Fitting a minibinder to a helical face of a Kaistia protein

A protein surface that mixes charged and greasy groups poses an awkward chemical problem. A binder has to cover the nonpolar patches while finding partners for any charges it takes out of water. This site, on a PH domain-containing protein from Kaistia, was such a surface: mostly helical, with a tryptophan, a tyrosine and several alanines among acidic and basic side chains.

The target sequence: MDVLELLGALHNALQAGASVDDTESWMQAFGAIRREIEADPKSDKYDIETLDVLAGKLATLIAELEAGRPEPDFKPARTWVAALGAAVHRRRS

The starting minibinder, 76 residues long: DRERLREILLERLRENVDPAEYEDFSDEDINAFLFFILSYLSRNGEDSESGLESLSPEELRRLVRDFRRASEFFRN

Modelled complex:
Amino acid sequence: MDVLELLGALHNALQAGASVDDTESWMQAFGAIRREIEADPKSDKYDIETLDVLAGKLATLIAELEAGRPEPDFKPARTWVAALGAAVHRRRS
Amino acid sequence: DRERLREILLERLRENVDPAEYEDFSDEDINAFLFFILSYLSRNGEDSESGLESLSPEELRRLVRDFRRASEFFRN
Repeated sequence: MDVLELLGALHNALQAGASVDDTESWMQAFGAIRREIEADPKSDKYDIETLDVLAGKLATLIAELEAGRPEPDFKPARTWVAALGAAVHRRRS
Repeated sequence: DRERLREILLERLRENVDPAEYEDFSDEDINAFLFFILSYLSRNGEDSESGLESLSPEELRRLVRDFRRASEFFRN
């Protein structure tokens, strides 16, 4: 699956109403996205740093869901998925 | 150094870009946009600080619009 399609799917999944049961699929998608970015010779150090930031935001969101927090904050993870998508889109243009 | 670059970016936005284009950016959006610009500068062989200070107003506006367009692609 194309990396932009994976990013779009992950972004759509990161919404209020998502549950802890969805988190394994998020990490599977993130792993696939990271493998594609790391294998792409056009990726730069900012793409890698963005992946690292996104990993941290996903980990924080997952911890909130596992703890049963009443209003998990999806926005940081959504922001960094979109940022990575912007970077990939630009270098393909 | 990232905090300094972020402050330079915010100053350049205030000076050159219609607030309507970025006033809805959260702190996370600004940080992510900074990475987007630094990547652009790096790919053009530019130093981060001097490159950020020397971006033309037109380039800065285009970068804001490009970043917003990509983000909006995912909002649907």

All structures and outcomes here were computed, and no binding was measured.

The binder's second helix made most of the starting contacts, running from the target's K57 and W80 to its Y46, D44 and R90. The fourth helix laid F67, A70 and F74 against the target, and R2 in the first helix formed a salt bridge with the target's E49. Each design made one swap in the binder and was compared with the best design so far, initially the starting sequence.

The first swap, E28→G in the second helix, was predicted to weaken affinity greatly. The glutamate had formed a salt bridge with the target's K57, hydrogen-bonded to W80 and rested against P76 and T79. Glycine only grazed T79 and W80. The binder's D29 picked up a hydrogen bond to T79, but that apparently could not replace a side chain that supplied charge pairing and packing together.

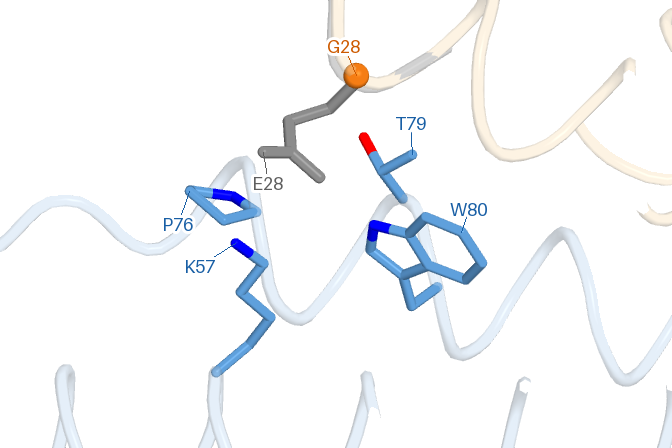
E28→G beside the target's K57, P76, T79 and W80, with the old side chain in gray, the new residue in orange and target residues in blue. Only one of the repeated predictions is pictured each time, with dashes for its possible hydrogen bonds; some don't hold up in repeat predictions, and the text doesn't count them.

After F74→Y in the fourth helix, the modelled interface was plausibly as stable as before. Both rings lay against the target's L7, G8, H11, A82 and G85, and both residues made a backbone hydrogen bond to H11. The added hydroxyl found no new partner, so the swap was not kept.

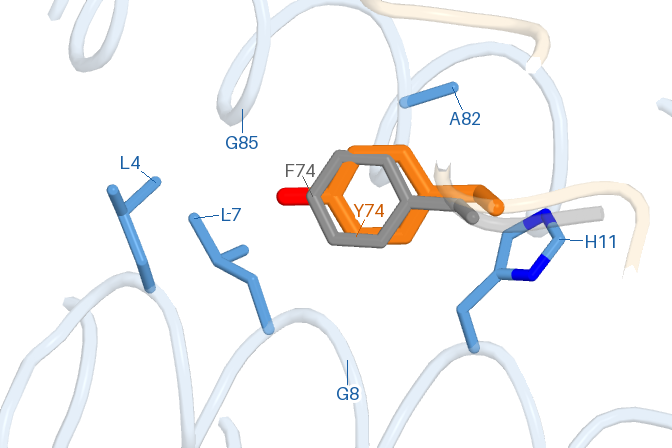
F74→Y with the target's L4, L7, G8, H11, A82 and G85.

With S42→G in the second helix, predicted affinity stayed about level. Serine had only brushed the target's Y46, and glycine only brushed D44. Nearby contacts shuffled: the binder's S39 traded its hydrogen bond to the target's D44 for one to D47, and the binder's Y40 settled against the target's R90 as F36 let go of it. The serine seemed to have contributed little, but removing it earned nothing either.

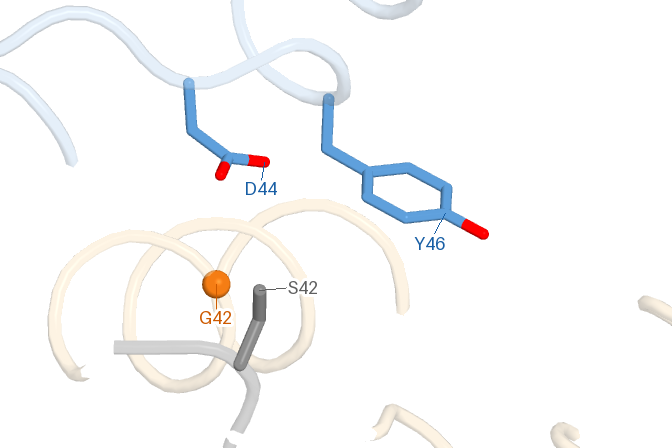
S42→G near the target's D44 and Y46.

E28→W sharply weakened predicted affinity. The binder could no longer be placed on the target with confidence, so there were no reliable new contacts to read. Tryptophan cannot form the glutamate's salt bridge with the target's K57, and its large ring may also have been hard to fit beside P76 and W80.

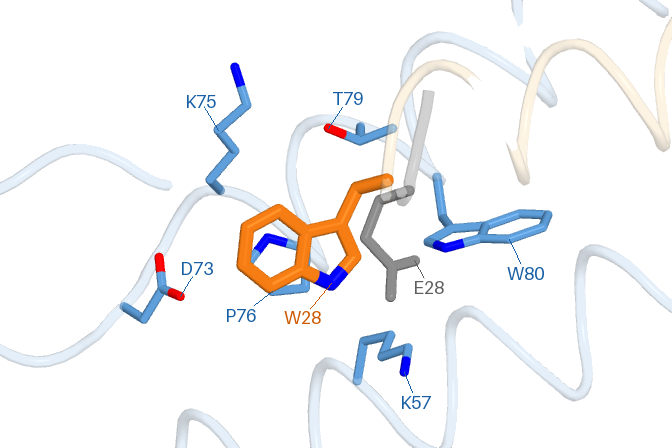
E28→W with the target's K57, D73, K75, P76, T79 and W80.

The interface after F36→A, midway along the second helix, was plausibly less stable in the model. Phenylalanine had packed against the target's A86 and R90, with a backbone hydrogen bond to R90, whereas alanine hardly reached that arginine. The binder also lost the hydrogen bond from S39 to R90 and the packing of F67 on the target's A83. The ring probably helped seat its neighbours as well as covering surface itself.

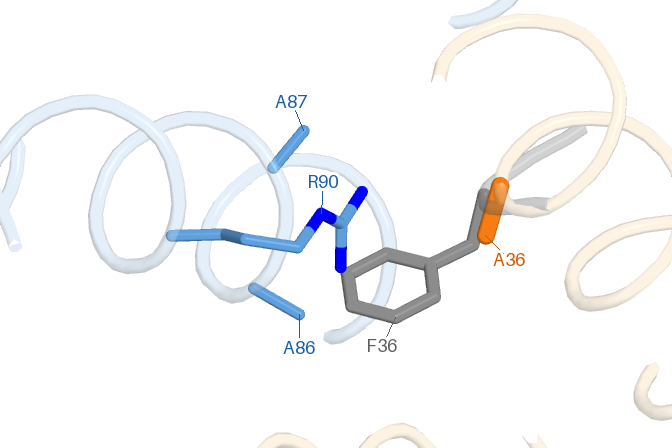
F36→A opposite the target's A86, A87 and R90.

L38→A, in the same helix, retained the predicted affinity of the best design so far. Alanine still packed against the target's Y46, as leucine had, suggesting that a methyl group was enough here. The binder's E28 gained packing on the target's W80 and D29 a hydrogen bond to T79, without any net benefit. The leucine stayed.

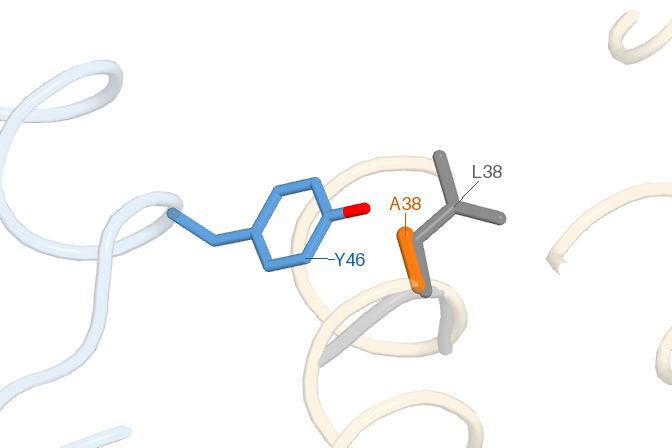
L38→A against the target's Y46.

S71→V in the fourth helix left computed affinity essentially as it was. Serine had been just within reach of the target's A82, and valine packed against it. Two nonpolar side chains are a reasonable match, but this small contact was apparently too little to matter, and the swap was set aside.

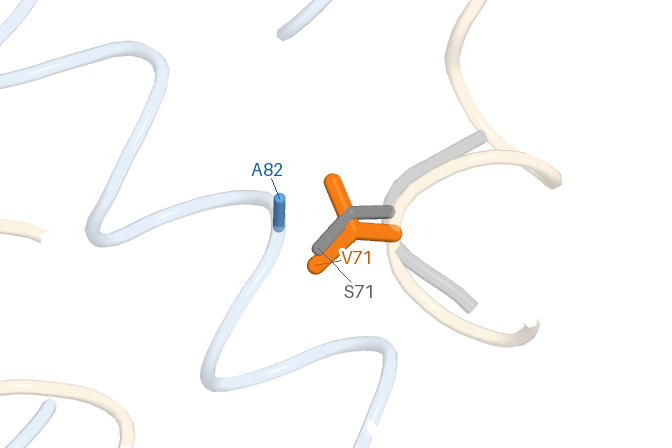
S71→V next to the target's A82.

With S42→M, the modelled interface was plausibly more stable. Where serine had scarcely touched the target's Y46, methionine lay along D44, K45 and Y46, and the binder's D29 also gained a hydrogen bond to the target's T79. A long, flexible side chain can cover an aromatic ring and the carbon portions of charged residues. Since glycine had changed little here, the gain probably came from reaching unused surface. This became the best design so far, and every later design carried M42.

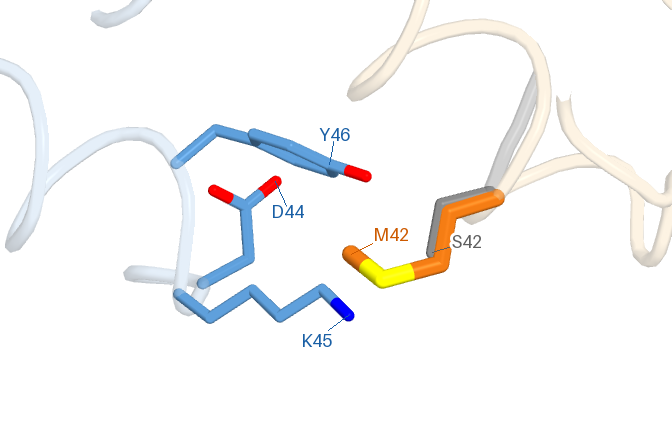
S42→M alongside the target's D44, K45 and Y46.

Predicted affinity held steady with Y40→F in the second helix. Tyrosine had made only glancing contact with the target's R90, while phenylalanine packed against it. Aromatic rings often sit well on arginine, but the closer contact brought no evident advantage, and Y40 was kept.

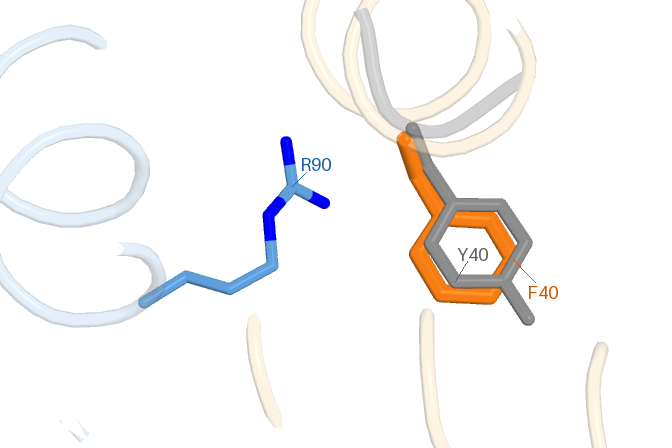
Y40→F beside the target's R90.

F35→N, also in the second helix, made little difference to predicted affinity. The ring had packed against the target's E49, T50 and W80. Asparagine kept the contact with W80 and hydrogen-bonded to T50, so a polar interaction may have stood in for some packing, if that packing mattered much at all. The binder's R43 also came close to the target's like-charged R90. The swap was not adopted.

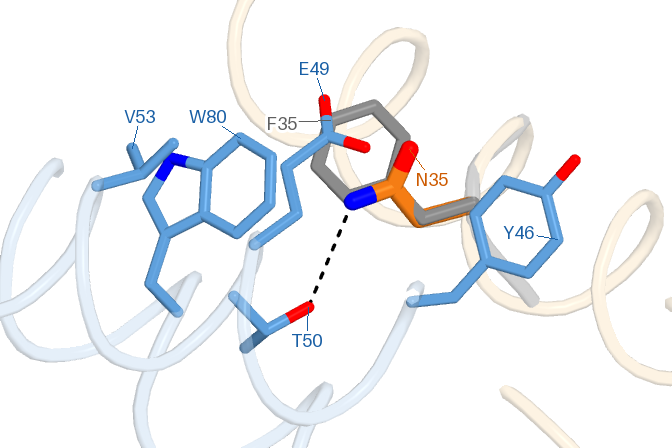
F35→N among the target's Y46, E49, T50, V53 and W80.

After F35→A, too, the computed interface was plausibly about as stable as that of the best design so far. Alanine only skimmed the target's Y46, E49, T50 and W80, and the binder's F74 lost its packing on the target's G85. With neither a ring nor a side-chain hydrogen bond required, position 35 seemed to contribute less than its contacts suggested. Those contacts did not explain the tolerance, and F35 remained.

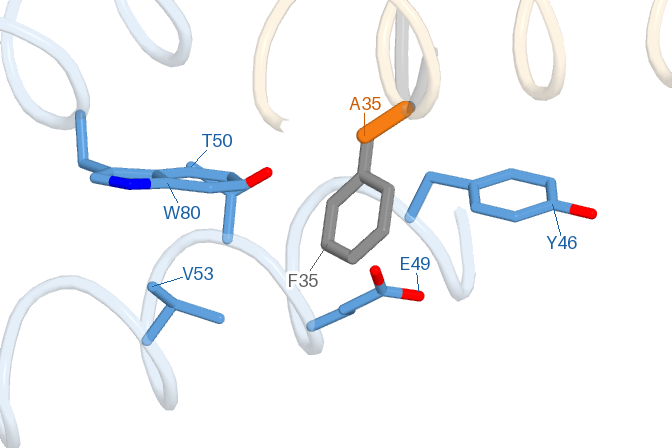
F35→A with the target's Y46, E49, T50, V53 and W80.

With A32→I in the second helix, predicted affinity fell far below the best design so far. Alanine had packed on the target's W80, and isoleucine touched both W80 and A83. However, the binder's E28 lost its packing on the target's P76 and T79, and D29 lost its hydrogen bond to T79. The likely reading is that the branched side chain acted as a wedge, displacing the preceding turn of helix from a close fit.

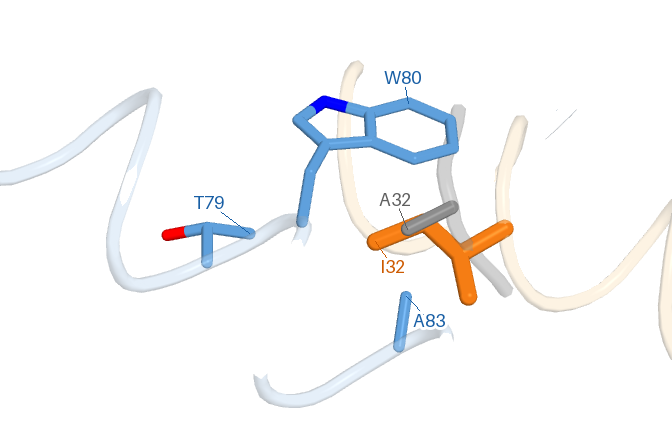
A32→I facing the target's T79, W80 and A83.

E28→F was predicted to weaken affinity. The phenylalanine barely met the target's T79, and the salt bridge to K57 and hydrogen bond to W80 were gone. In the shifted pose, the binder's D29 exchanged its hydrogen bond to T79 for packing on W80, F35 gained the target's Y46, and F74 lost G85. As with glycine and tryptophan, the missing carboxylate was a likely cause.

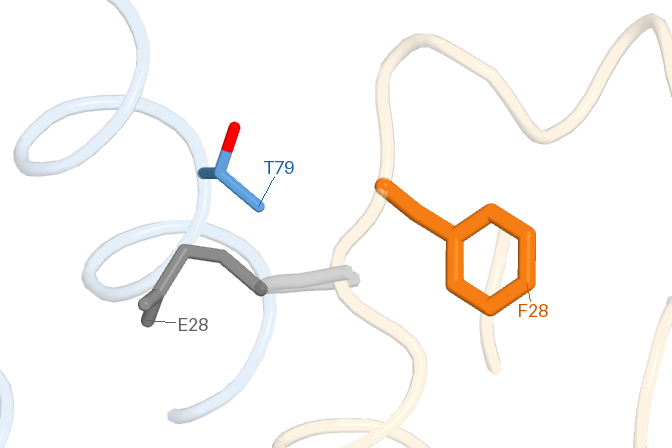
E28→F near the target's T79, with the old binder laid onto the new pose.

Next door, D29→E gave a modelled interface that was plausibly just as stable. Aspartate had hydrogen-bonded to the target's T79, while the longer glutamate simply packed against it. That hydrogen bond had come and gone in other designs and appeared to be dispensable. D29 stayed in place.

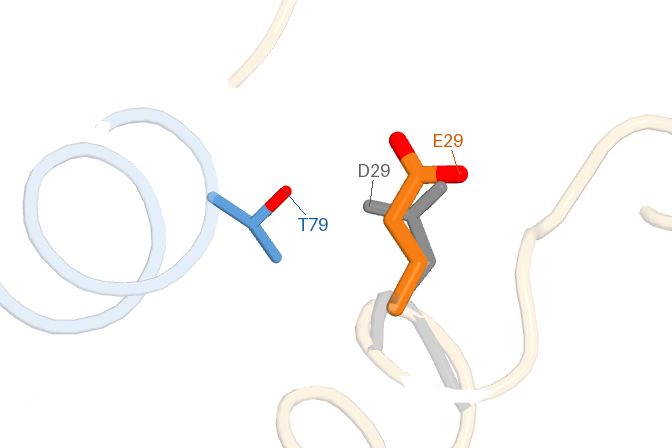
D29→E beside the target's T79.

F36→V brought a large drop in predicted affinity. In the best design so far, the ring covered the target's A86, A87 and R90, and the backbone hydrogen-bonded to R90. Valine lost all of this and merely grazed A83. Together with the alanine result, this suggested that nonpolar character was not enough without the ring's reach. Valine's poorer fit to helices may have added to the cost.

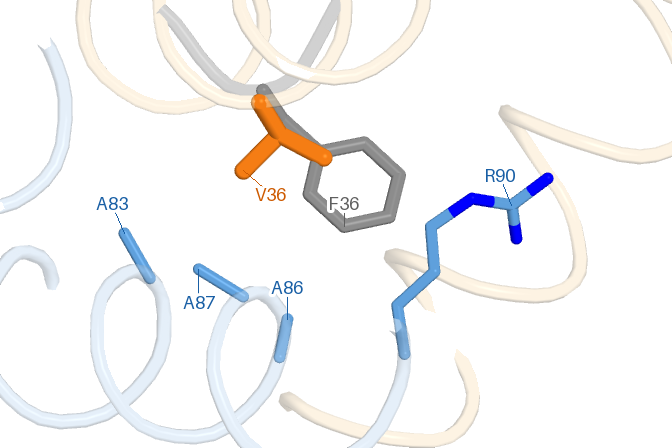
F36→V with the target's A83, A86, A87 and R90.

N31→V in the second helix left predicted affinity much the same. Asparagine and valine both packed on the target's W80, and nothing else changed. This position seemed to accept either a polar or a nonpolar side chain of modest size, and the asparagine was retained.

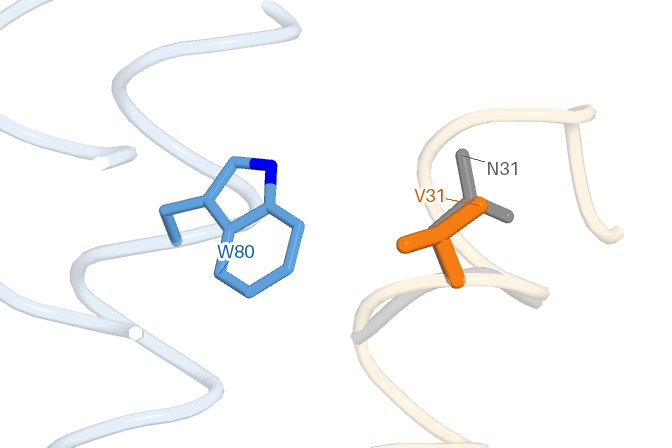
N31→V against the target's W80.

The interface after E28→D was plausibly more stable in the model. Aspartate preserved the salt bridge to the target's K57, the hydrogen bond to W80 and the packing on P76 and T79, and it now packed on W80 too. Elsewhere the binder's F35 gained the target's Y46, while D29 lost its hydrogen bond to T79 and M42 its contact with K45. Unlike the other replacements here, aspartate kept the negative charge, and its shorter side chain may have allowed a snugger fit. The swap was kept.

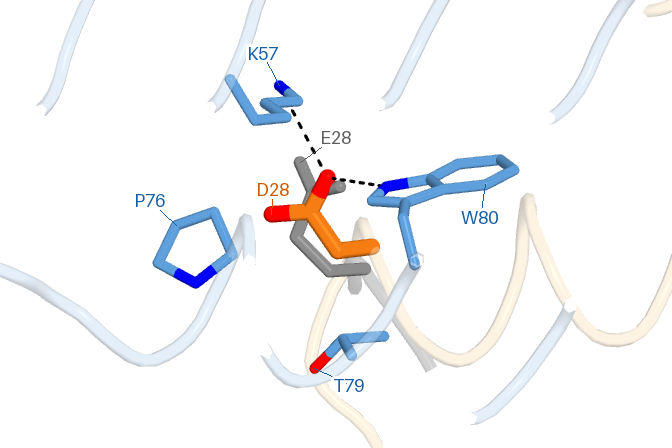
E28→D with the target's K57, P76, T79 and W80.

The best design overall therefore combined S42→M and E28→D. It was predicted to bind far better than the starting minibinder, with a confidently modelled interface.

The final sequence: DRERLREILLERLRENVDPAEYEDFSDDDINAFLFFILSYLMRNGEDSESGLESLSPEELRRLVRDFRRASEFFRN

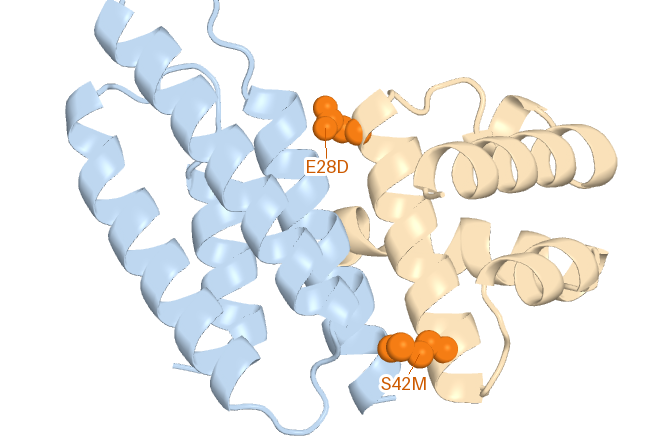
The whole final complex, with the target in pale blue, the binder in pale orange and the side chains that differ from the start as orange spheres.

For this target, the predictions favored a binder anchored along its second helix. Position 28 did best with an acid, preferably aspartate, to pair with the target's K57 and hydrogen-bond to W80. Position 32 favored a small alanine against W80, position 36 a phenylalanine spanning the target's A86, A87 and R90, and position 42 a long, flexible methionine over the target's D44 and Y46.

Binder positions 29, 31, 35, 38, 40 and 71 tolerated the swaps tried, and position 74 accepted either phenylalanine or tyrosine. The salt bridges from the binder's R2 and R43 and the packing of F67 and A70 were present in the final model, but those residues were never varied. The predictions argued against glycine or aromatic rings at 28, branched bulk at 32 and small side chains at 36, and they gave little reward for an extra contact that disturbed the fit of its neighbours.